Designing a nanobody against a SUI1 homolog

The target is the protein translation factor SUI1 homolog from Nitrososphaerota: MIGGKIMDVCNKCGLPMDLCVCQELEKEDSRIIVRLEMRRFRKPTTIIEGLASKSTDVSEIAKKLKNTLACGGSGKGKLVILQGDHRDVLKAHLVNLGFSETSIEVQ

The starting nanobody, numbered sequentially along its chain rather than by an antibody scheme: QVQLQESGGGLVQPGGSLRLSCAASGSTDDILDMGWYRQAPGKQRELVAAITSWGSTDYADSVKGRFTISRDNAKNTVYLQMNSLKPEDTAVYYCTADDMFTDVEYWGQGTQVTVSS

Modelled complex:
């Protein structure tokens, strides 16, 4: 029982916001897939799927990866799109960005 | 939604030149690649040229060295400069664009190019 004060409560889990770990559990539970897609203009394109959450700034992730890999691309929604085939190096970069290695499947 | 509007088609003599333009409007922030296809009567539609938002280009073998694709990202417009035109280049030319994040393809209505004496 919280004594006498009104506290913000997470609407997903029902805990006070200072005890809520929904964002961290959601990130840990996310399955991230790194795959190659040949788009119709005969261009290899690396797709990173499963970056879903309101707390995950996919546009910032895309910006960091584009800068690190020196390639074109963008991020929106749950996806990051990168020009070229970057499957050999992306797991390490995603781990450096804070994602769990066990959540990442490179196909 | 994205709308594509072609212009610049017409009748030209063999050896002549035309420049096609395709302006994209609507929700254009999500467009990644743009390009041109063509379709002659009785033939399948074929890729002519493509360009990414980062400037990488690709061409059909039949047009390499004669056609040049370019792109003005600020205007959301792609151009096809067609030089040394041949009768076999006669076709309806379609502008097309890919949505960056989905499989949605956008197509223009087409513009006729006729190369004839």
């Amino acid at each position: 029982m919280i004594g006498g004060k009104i506290m913000d409560v997470c609407n997903k889990c029902g805990l006070p916001m200072d005890l809520c770990v929904c964002q961290e559990l959601e990130k840990e539970d996310s399955r991230i897939i790194v795959r190659l897609e040949m788009r119709r203009f005969r261009k290899p394109t690396t797709i990173i799927e499963g970056l879903a959450s309101k707390s995950t700034d996919v546009s910032e992730i895309a910006k960091k990866l584009k800068n690190t890999l020196a390639c074109g691309g963008s991020g929106k929604g749950k996806l990051v799109i990168l020009q070229g085939d970057h499957r050999d190096v992306l797991k390490a970069h995603l781990v450096n960005l804070g994602f769990s290695e066990t959540s990442i499947e490179v196909q | 939604q994205v709308q594509l509007q072609e212009s610049g088609g017409g009748l030209v003599q063999p050896g002549g030149s035309l420049r096609l333009s395709c302006a994209a409007s609507g929700s254009t922030d999500d467009i990644l690649d743009m390009g041109w296809y063509r379709q002659a009567p009785g033939k399948q539609r074929e890729l002519v040229a493509a360009i990414t938002s980062w400037g990488s280009t690709d061409y059909a073998d039949s047009v390499k060295g004669r056609f040049t694709i370019s792109r003005d990202n600020a205007k959301n417009t792609v151009y096809l400069q067609m030089n040394s035109l041949k009768p076999e280049d006669t076709a309806v030319y379609y502008c097309t664009a890919d949505d960056m994040f989905t499989d949605v393809e956008y197509w223009g209505q087409g513009t006729q190019v006729t190369v004839s004496s």

Every structure and every change in binding described here is a computed prediction, not a measurement.

The first variant carries D98S, in the nanobody's CDR3. The original aspartate packs against the target's R40 and F41 and forms a salt bridge with R40. The mutation is predicted to strengthen binding, and it is carried forward. Serine only grazes R40, but the nanobody's D33 now forms a salt bridge with that arginine, and its S56 gains a hydrogen bond to the target's K43. The smaller side chain may let R40 settle against a better-placed acidic partner.

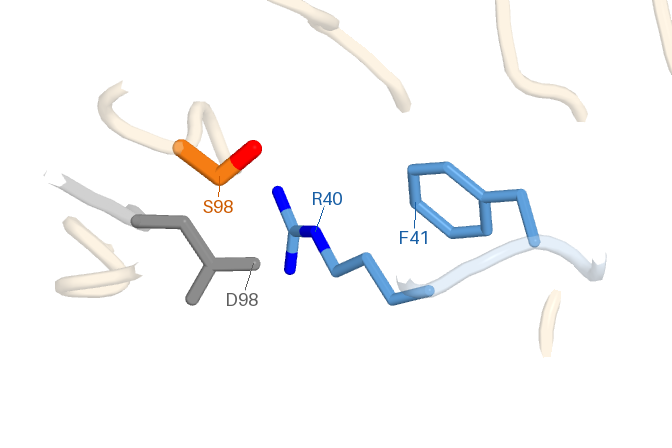
D98S beside the target's R40 and F41, with the old side chain in gray, the new one in orange and target residues in blue. Throughout, dashed lines are the polar contacts of just the one model drawn; only those that persist from model to model count as bonds in the text.

Next come I31L and D33E in CDR1, with Y59A in CDR2. Neither I31 nor Y59 has a steady contact with the target, while D33 lies against the target's R40 and F41 and pairs with the charge of R40. This variant scores far above the best design so far, and all three mutations stay. The nanobody shifts its pose, and E33 forms salt bridges with both R39 and R40. L31 still has no steady contact, A59 brushes F41, and the nanobody's L32 comes to rest on the target's S74. Glutamate's extra reach plausibly suits the adjacent arginines, though this variant cannot divide the credit among its mutations.

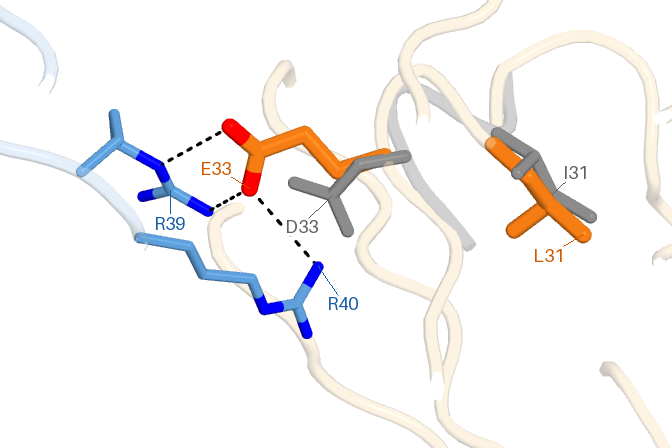
D33E and I31L with the target's R39 and R40, the old binder laid onto the new pose.

D30E, T96Q and M100E are then tried together. D30 forms a salt bridge with the target's K76, T96 hydrogen-bonds to R40, and M100 packs against R39 and I81. The combination is predicted to be strongly deleterious. No reliable pose emerges, so there are no new contacts to read. Putting a charge beside the hydrophobic I81 could be costly, but any of the three mutations might be responsible.

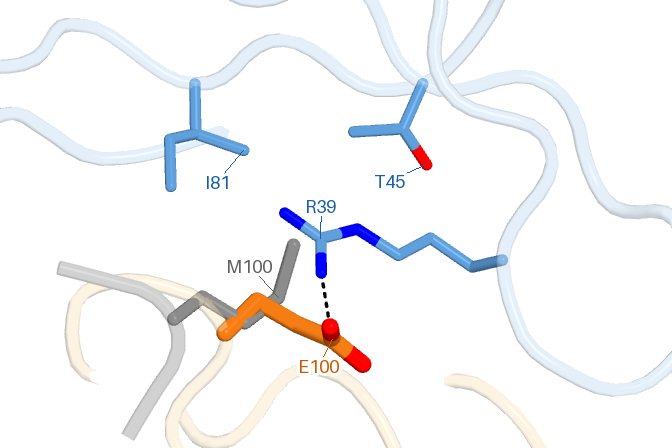
M100E with the target's R39, T45 and I81.

F101I changes a CDR3 phenylalanine that lies across the target's S74, G75, K76, L79 and I81. Binding is predicted to weaken sharply. Of those partners, isoleucine keeps only L79, and the nanobody's W54 meets S74 in place of L32. A glycine leaves the face of a strand open for a flat ring to lie on, and a short, branched side chain probably cannot cover the same surface.

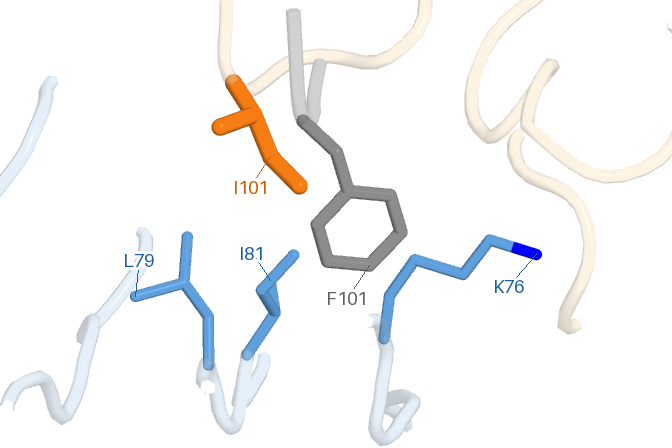
F101I with the target's K76, L79 and I81, the old binder laid onto the new pose.

In CDR2, A50R replaces an alanine tucked against the target's R40 and F41. The variant scores far below the best design so far, and it cannot be placed on the target with confidence. A long, positive side chain would likely crowd this spot and repel R40.

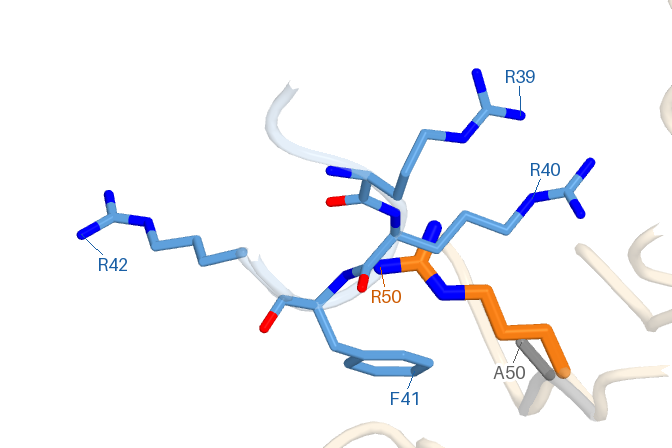
A50R with the target's R39, R40, F41 and R42, the variant laid onto the earlier design's pose.

E105W puts a tryptophan where a CDR3 glutamate forms a salt bridge with the target's R40. The predicted effect is a large loss of binding. Tryptophan does pack against R40, but the salt bridge is gone, as are the nanobody's A50 contact and S98 hydrogen bond with that arginine. A ring at this position seems a poor substitute for a complementary charge.

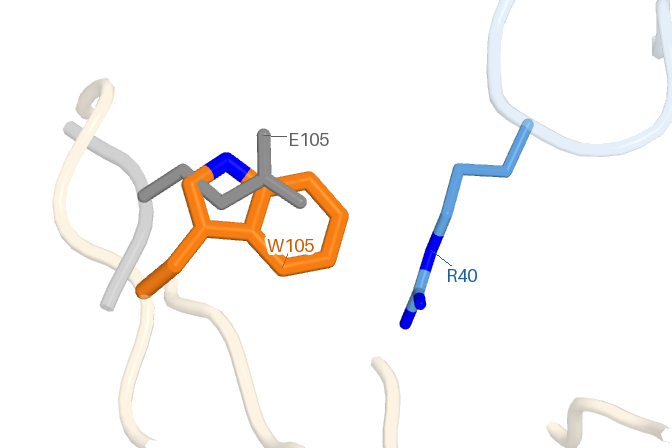
E105W with the target's R40.

Another variant combines S56D, D58N and F101L. At this point S56 hydrogen-bonds to the target's Q83, D58 packs against F41 and K43 and pairs with the lysine's charge, and F101 covers the patch around G75. The set is predicted to weaken binding greatly, and it yields no dependable pose. It removes both a charge partner for K43 and an aromatic ring, and either could matter, as could the new charge at position 56.

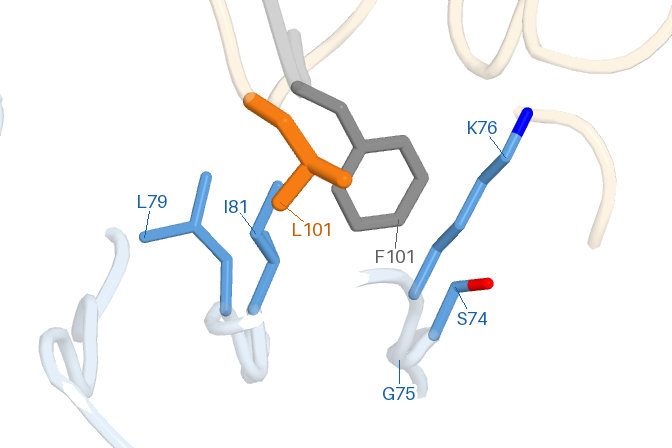
F101L with the target's S74, G75, K76, L79 and I81, the variant laid onto the earlier design's pose.

L32G removes the CDR1 side chain that rests on the target's S74. This scores well below the best design so far. Glycine makes no steady contact, and although the nanobody's M100 gains a backbone hydrogen bond to R39, E33 loses its salt bridge to R39 and W54 its hydrogen bond to Q83. Leucine may therefore support its neighbors as well as touch the target, while glycine leaves a gap and a looser loop.

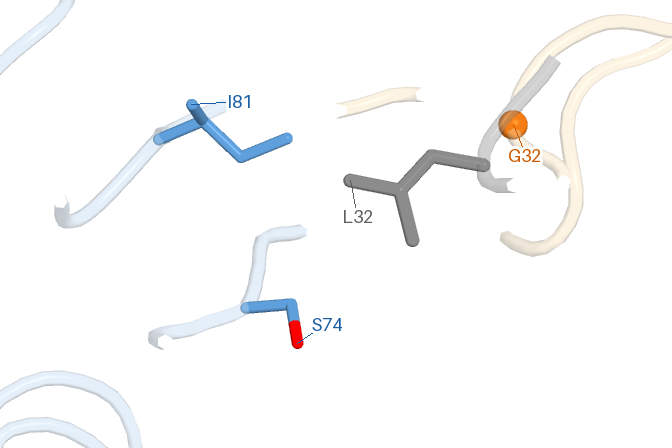
L32G with the target's S74 and I81.

A59Y restores the starting tyrosine in place of an alanine that only skims the target's F41. The reversal is predicted to be deleterious, so alanine stays. Tyrosine skims F41 too, and the contacts do not explain the difference. The result does suggest that Y59A contributed to the earlier three-mutation gain.

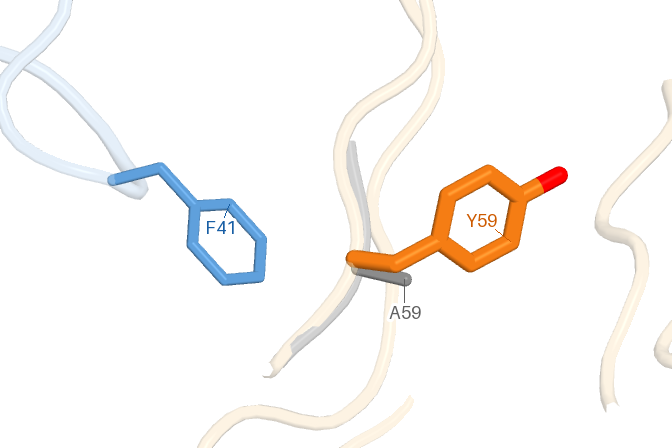
A59Y with the target's F41.

F101Y adds a hydroxyl to the ring that spans the target's S74 to K76, L79 and I81. The variant scores far below the best design so far. Tyrosine retains only L79, and the nanobody's D30 loses its salt bridge with K76. Being aromatic is apparently not enough: the site may have no room for the hydroxyl, or no partner for it.

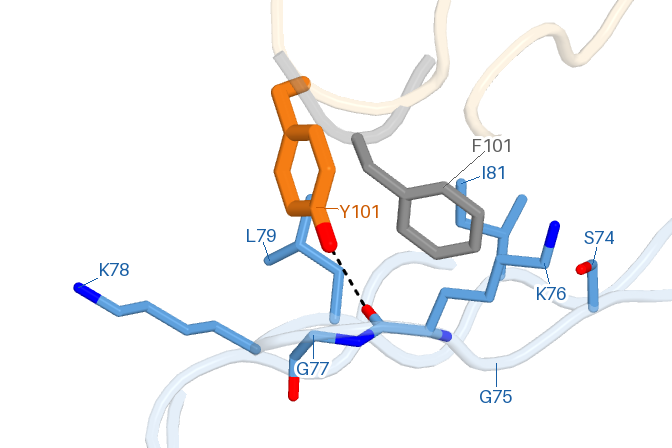
F101Y with the target's S74 to L79 and I81.

With D58I, a hydrophobic residue replaces the aspartate that touches the target's F41 and forms a salt bridge with K43. The mutation is predicted to be highly deleterious, and no trustworthy pose is found. Isoleucine might seem a natural neighbor for F41, but it cannot pair with the lysine, which is likely the more important job.

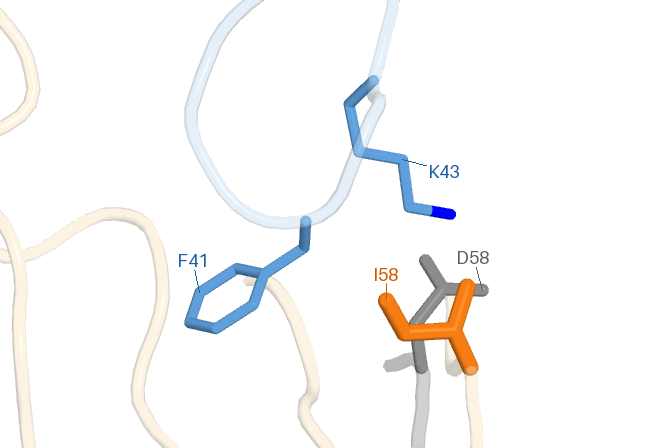
D58I with the target's F41 and K43.

L32F, A50D and M100N arrive together. L32 sits on the target's S74, A50 against R40 and F41, and M100 against R39 and I81. Predicted binding falls steeply. In a shifted pose, F32 meets K76, D50 touches F41 without forming a salt bridge to R40, and N100 has no steady partner. The nanobody's D30 also loses its hold on K76. Trading nonpolar packing for polar groups may be part of the cost, but no mutation can be singled out.

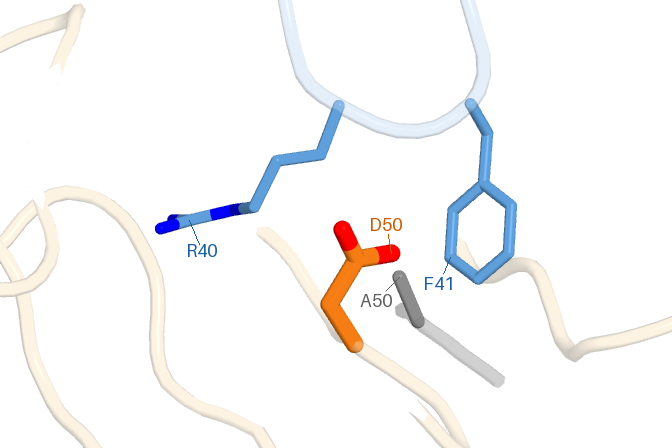
A50D with the target's R40 and F41.

The next combination is L32H, W54H and T96Y. L32 touches the target's S74, W54 lies on G72, G73 and Q83 and hydrogen-bonds to Q83, and T96 hydrogen-bonds to R40. It scores far below the best design so far, with no convincing pose. The histidines would offer less nonpolar surface than the residues they replace, though the result speaks only for the three changes as a group.

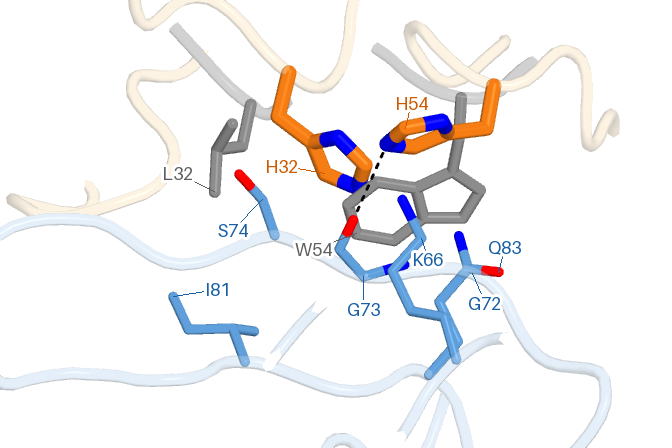
W54H and L32H with the target's K66, G72, G73, S74, I81 and Q83.

T96Y is then made alone, replacing the CDR3 threonine that hydrogen-bonds to the target's R40. It is predicted to be beneficial and joins the best design so far. Tyrosine keeps a hydrogen bond to R40 and also packs against it, and the nanobody's framework Y37 now does both as well. A50 loses contact with R40, while S98 moves its hydrogen bond from R40 to R39. Tyrosine probably suits the arginine because it offers both a hydroxyl and a broad ring. This also points to one or both histidines as the trouble in the preceding variant.

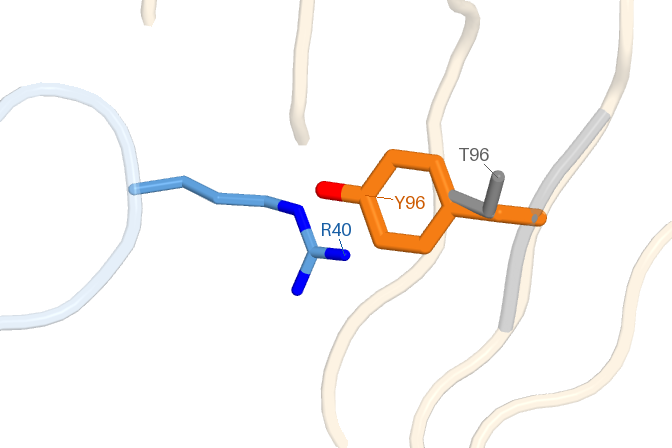
T96Y with the target's R40.

W54F shrinks the CDR2 tryptophan that covers the target's G72 and G73 and hydrogen-bonds to Q83. The mutation is predicted to weaken binding substantially, and the model settles on no clear pose. Phenylalanine has a smaller face and lacks the ring NH, so both the coverage of the glycines and the hydrogen bond may be important.

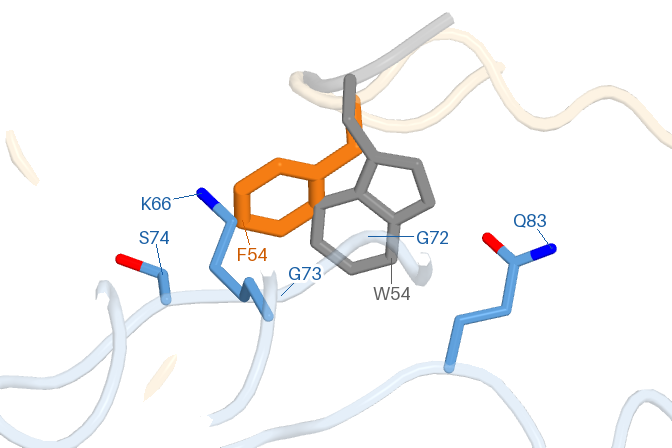
W54F with the target's K66, G72, G73, S74 and Q83, the variant laid onto the earlier design's pose.

W54F also appears alongside D30N and D58N. D30 and D58 form salt bridges with the target's K76 and K43 respectively, and W54 contacts G72, G73 and Q83. This variant scores far below the best design so far and has no reliable pose. Neutralizing the aspartates would remove their salt bridges, but W54F is so costly by itself that little can be learned about the asparagines.

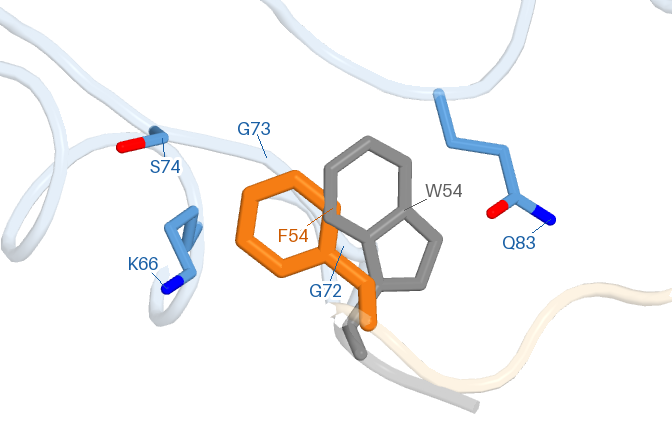
W54F, in the three-mutation variant laid onto the earlier design's pose, with the target's K66, G72, G73, S74 and Q83.

A59M, F101L and E105Q form another set. A59 lightly touches the target's F41, F101 spans the patch from S74 to I81, and E105 now forms salt bridges with both R39 and R40. Together they are predicted to be strongly deleterious, leaving the pose unresolved. Each position has already proved sensitive to a different single mutation, so the cost could be shared.

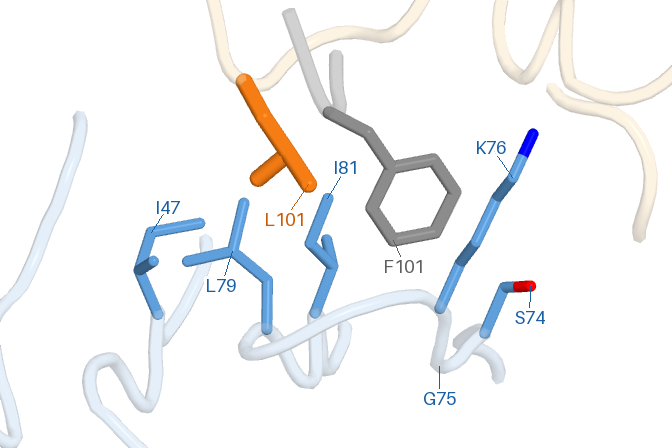
F101L with the target's I47, S74, G75, K76, L79 and I81, the variant laid onto the earlier design's pose.

F101D puts an acid in place of the ring that packs against the target's S74, G75, K76, L79 and I81. A large drop in binding is predicted. Aspartate makes only glancing contact with G77, K78 and L79, and the nanobody's D30 loses its salt bridge with K76. Despite the nearby lysines, the position appears to depend on a close nonpolar fit, as the isoleucine and tyrosine variants also suggest.

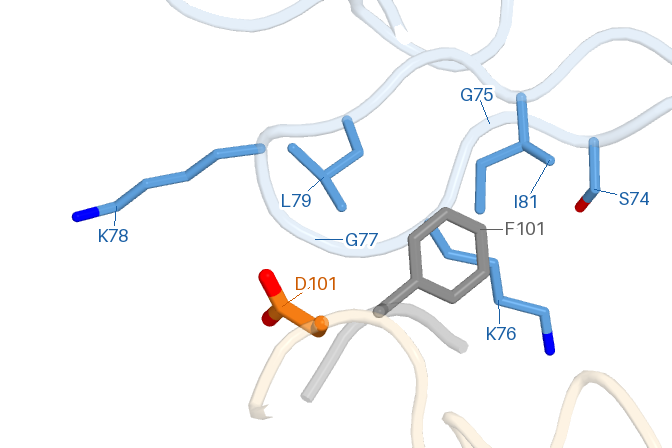
F101D with the target's S74 to L79 and I81.

D58H exchanges the aspartate beside the target's F41 and K43 for a histidine. It scores far below the best design so far, and no credible pose results. Histidine is polar, but like isoleucine it is bulkier than aspartate and has no negative charge, which fits the idea that K43 needs a compact acidic partner.

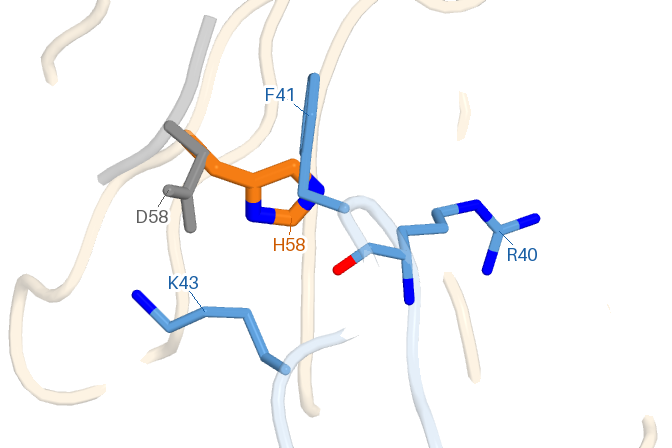
D58H with the target's R40, F41 and K43, the variant laid onto the earlier design's pose.

The best design overall carries I31L, D33E, Y59A, T96Y and D98S. It scores far above the starting nanobody, and its interface is predicted with moderate confidence.

Its sequence is: QVQLQESGGGLVQPGGSLRLSCAASGSTDDLLEMGWYRQAPGKQRELVAAITSWGSTDAADSVKGRFTISRDNAKNTVYLQMNSLKPEDTAVYYCYASDMFTDVEYWGQGTQVTVSS

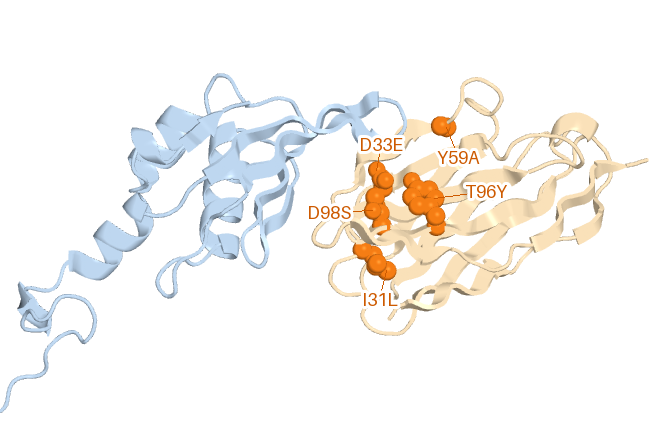
The whole final complex, with the target in pale blue, the nanobody in pale orange and the side chains that differ from the start as orange spheres.

The predictions favor a binder that meets this target's basic residues with well-placed acids. The nanobody's E33 and E105 pair with the target's R39 and R40, D58 with K43, and D30 with K76, although D30 is never changed on its own. More acid is not always better, since serine is preferred to aspartate at position 98. The target's R40 is also well served by tyrosines at nanobody positions 37 and 96, which combine packing with hydrogen bonding.

The target's glycine-containing stretch from G72 to K76 appears to want specific nonpolar shapes. The predictions favor tryptophan at nanobody position 54 over G72, G73 and Q83, leucine at 32 against S74, and phenylalanine at 101 across G75, L79 and I81. Near the target's F41, they favor alanine at positions 50 and 59. The changes to avoid are a bulky positive residue at 50, loss of the acid at 58 or 105, removal of the side chain at 32, and replacement of W54 or F101, where even closely related aromatic residues are predicted to weaken binding greatly.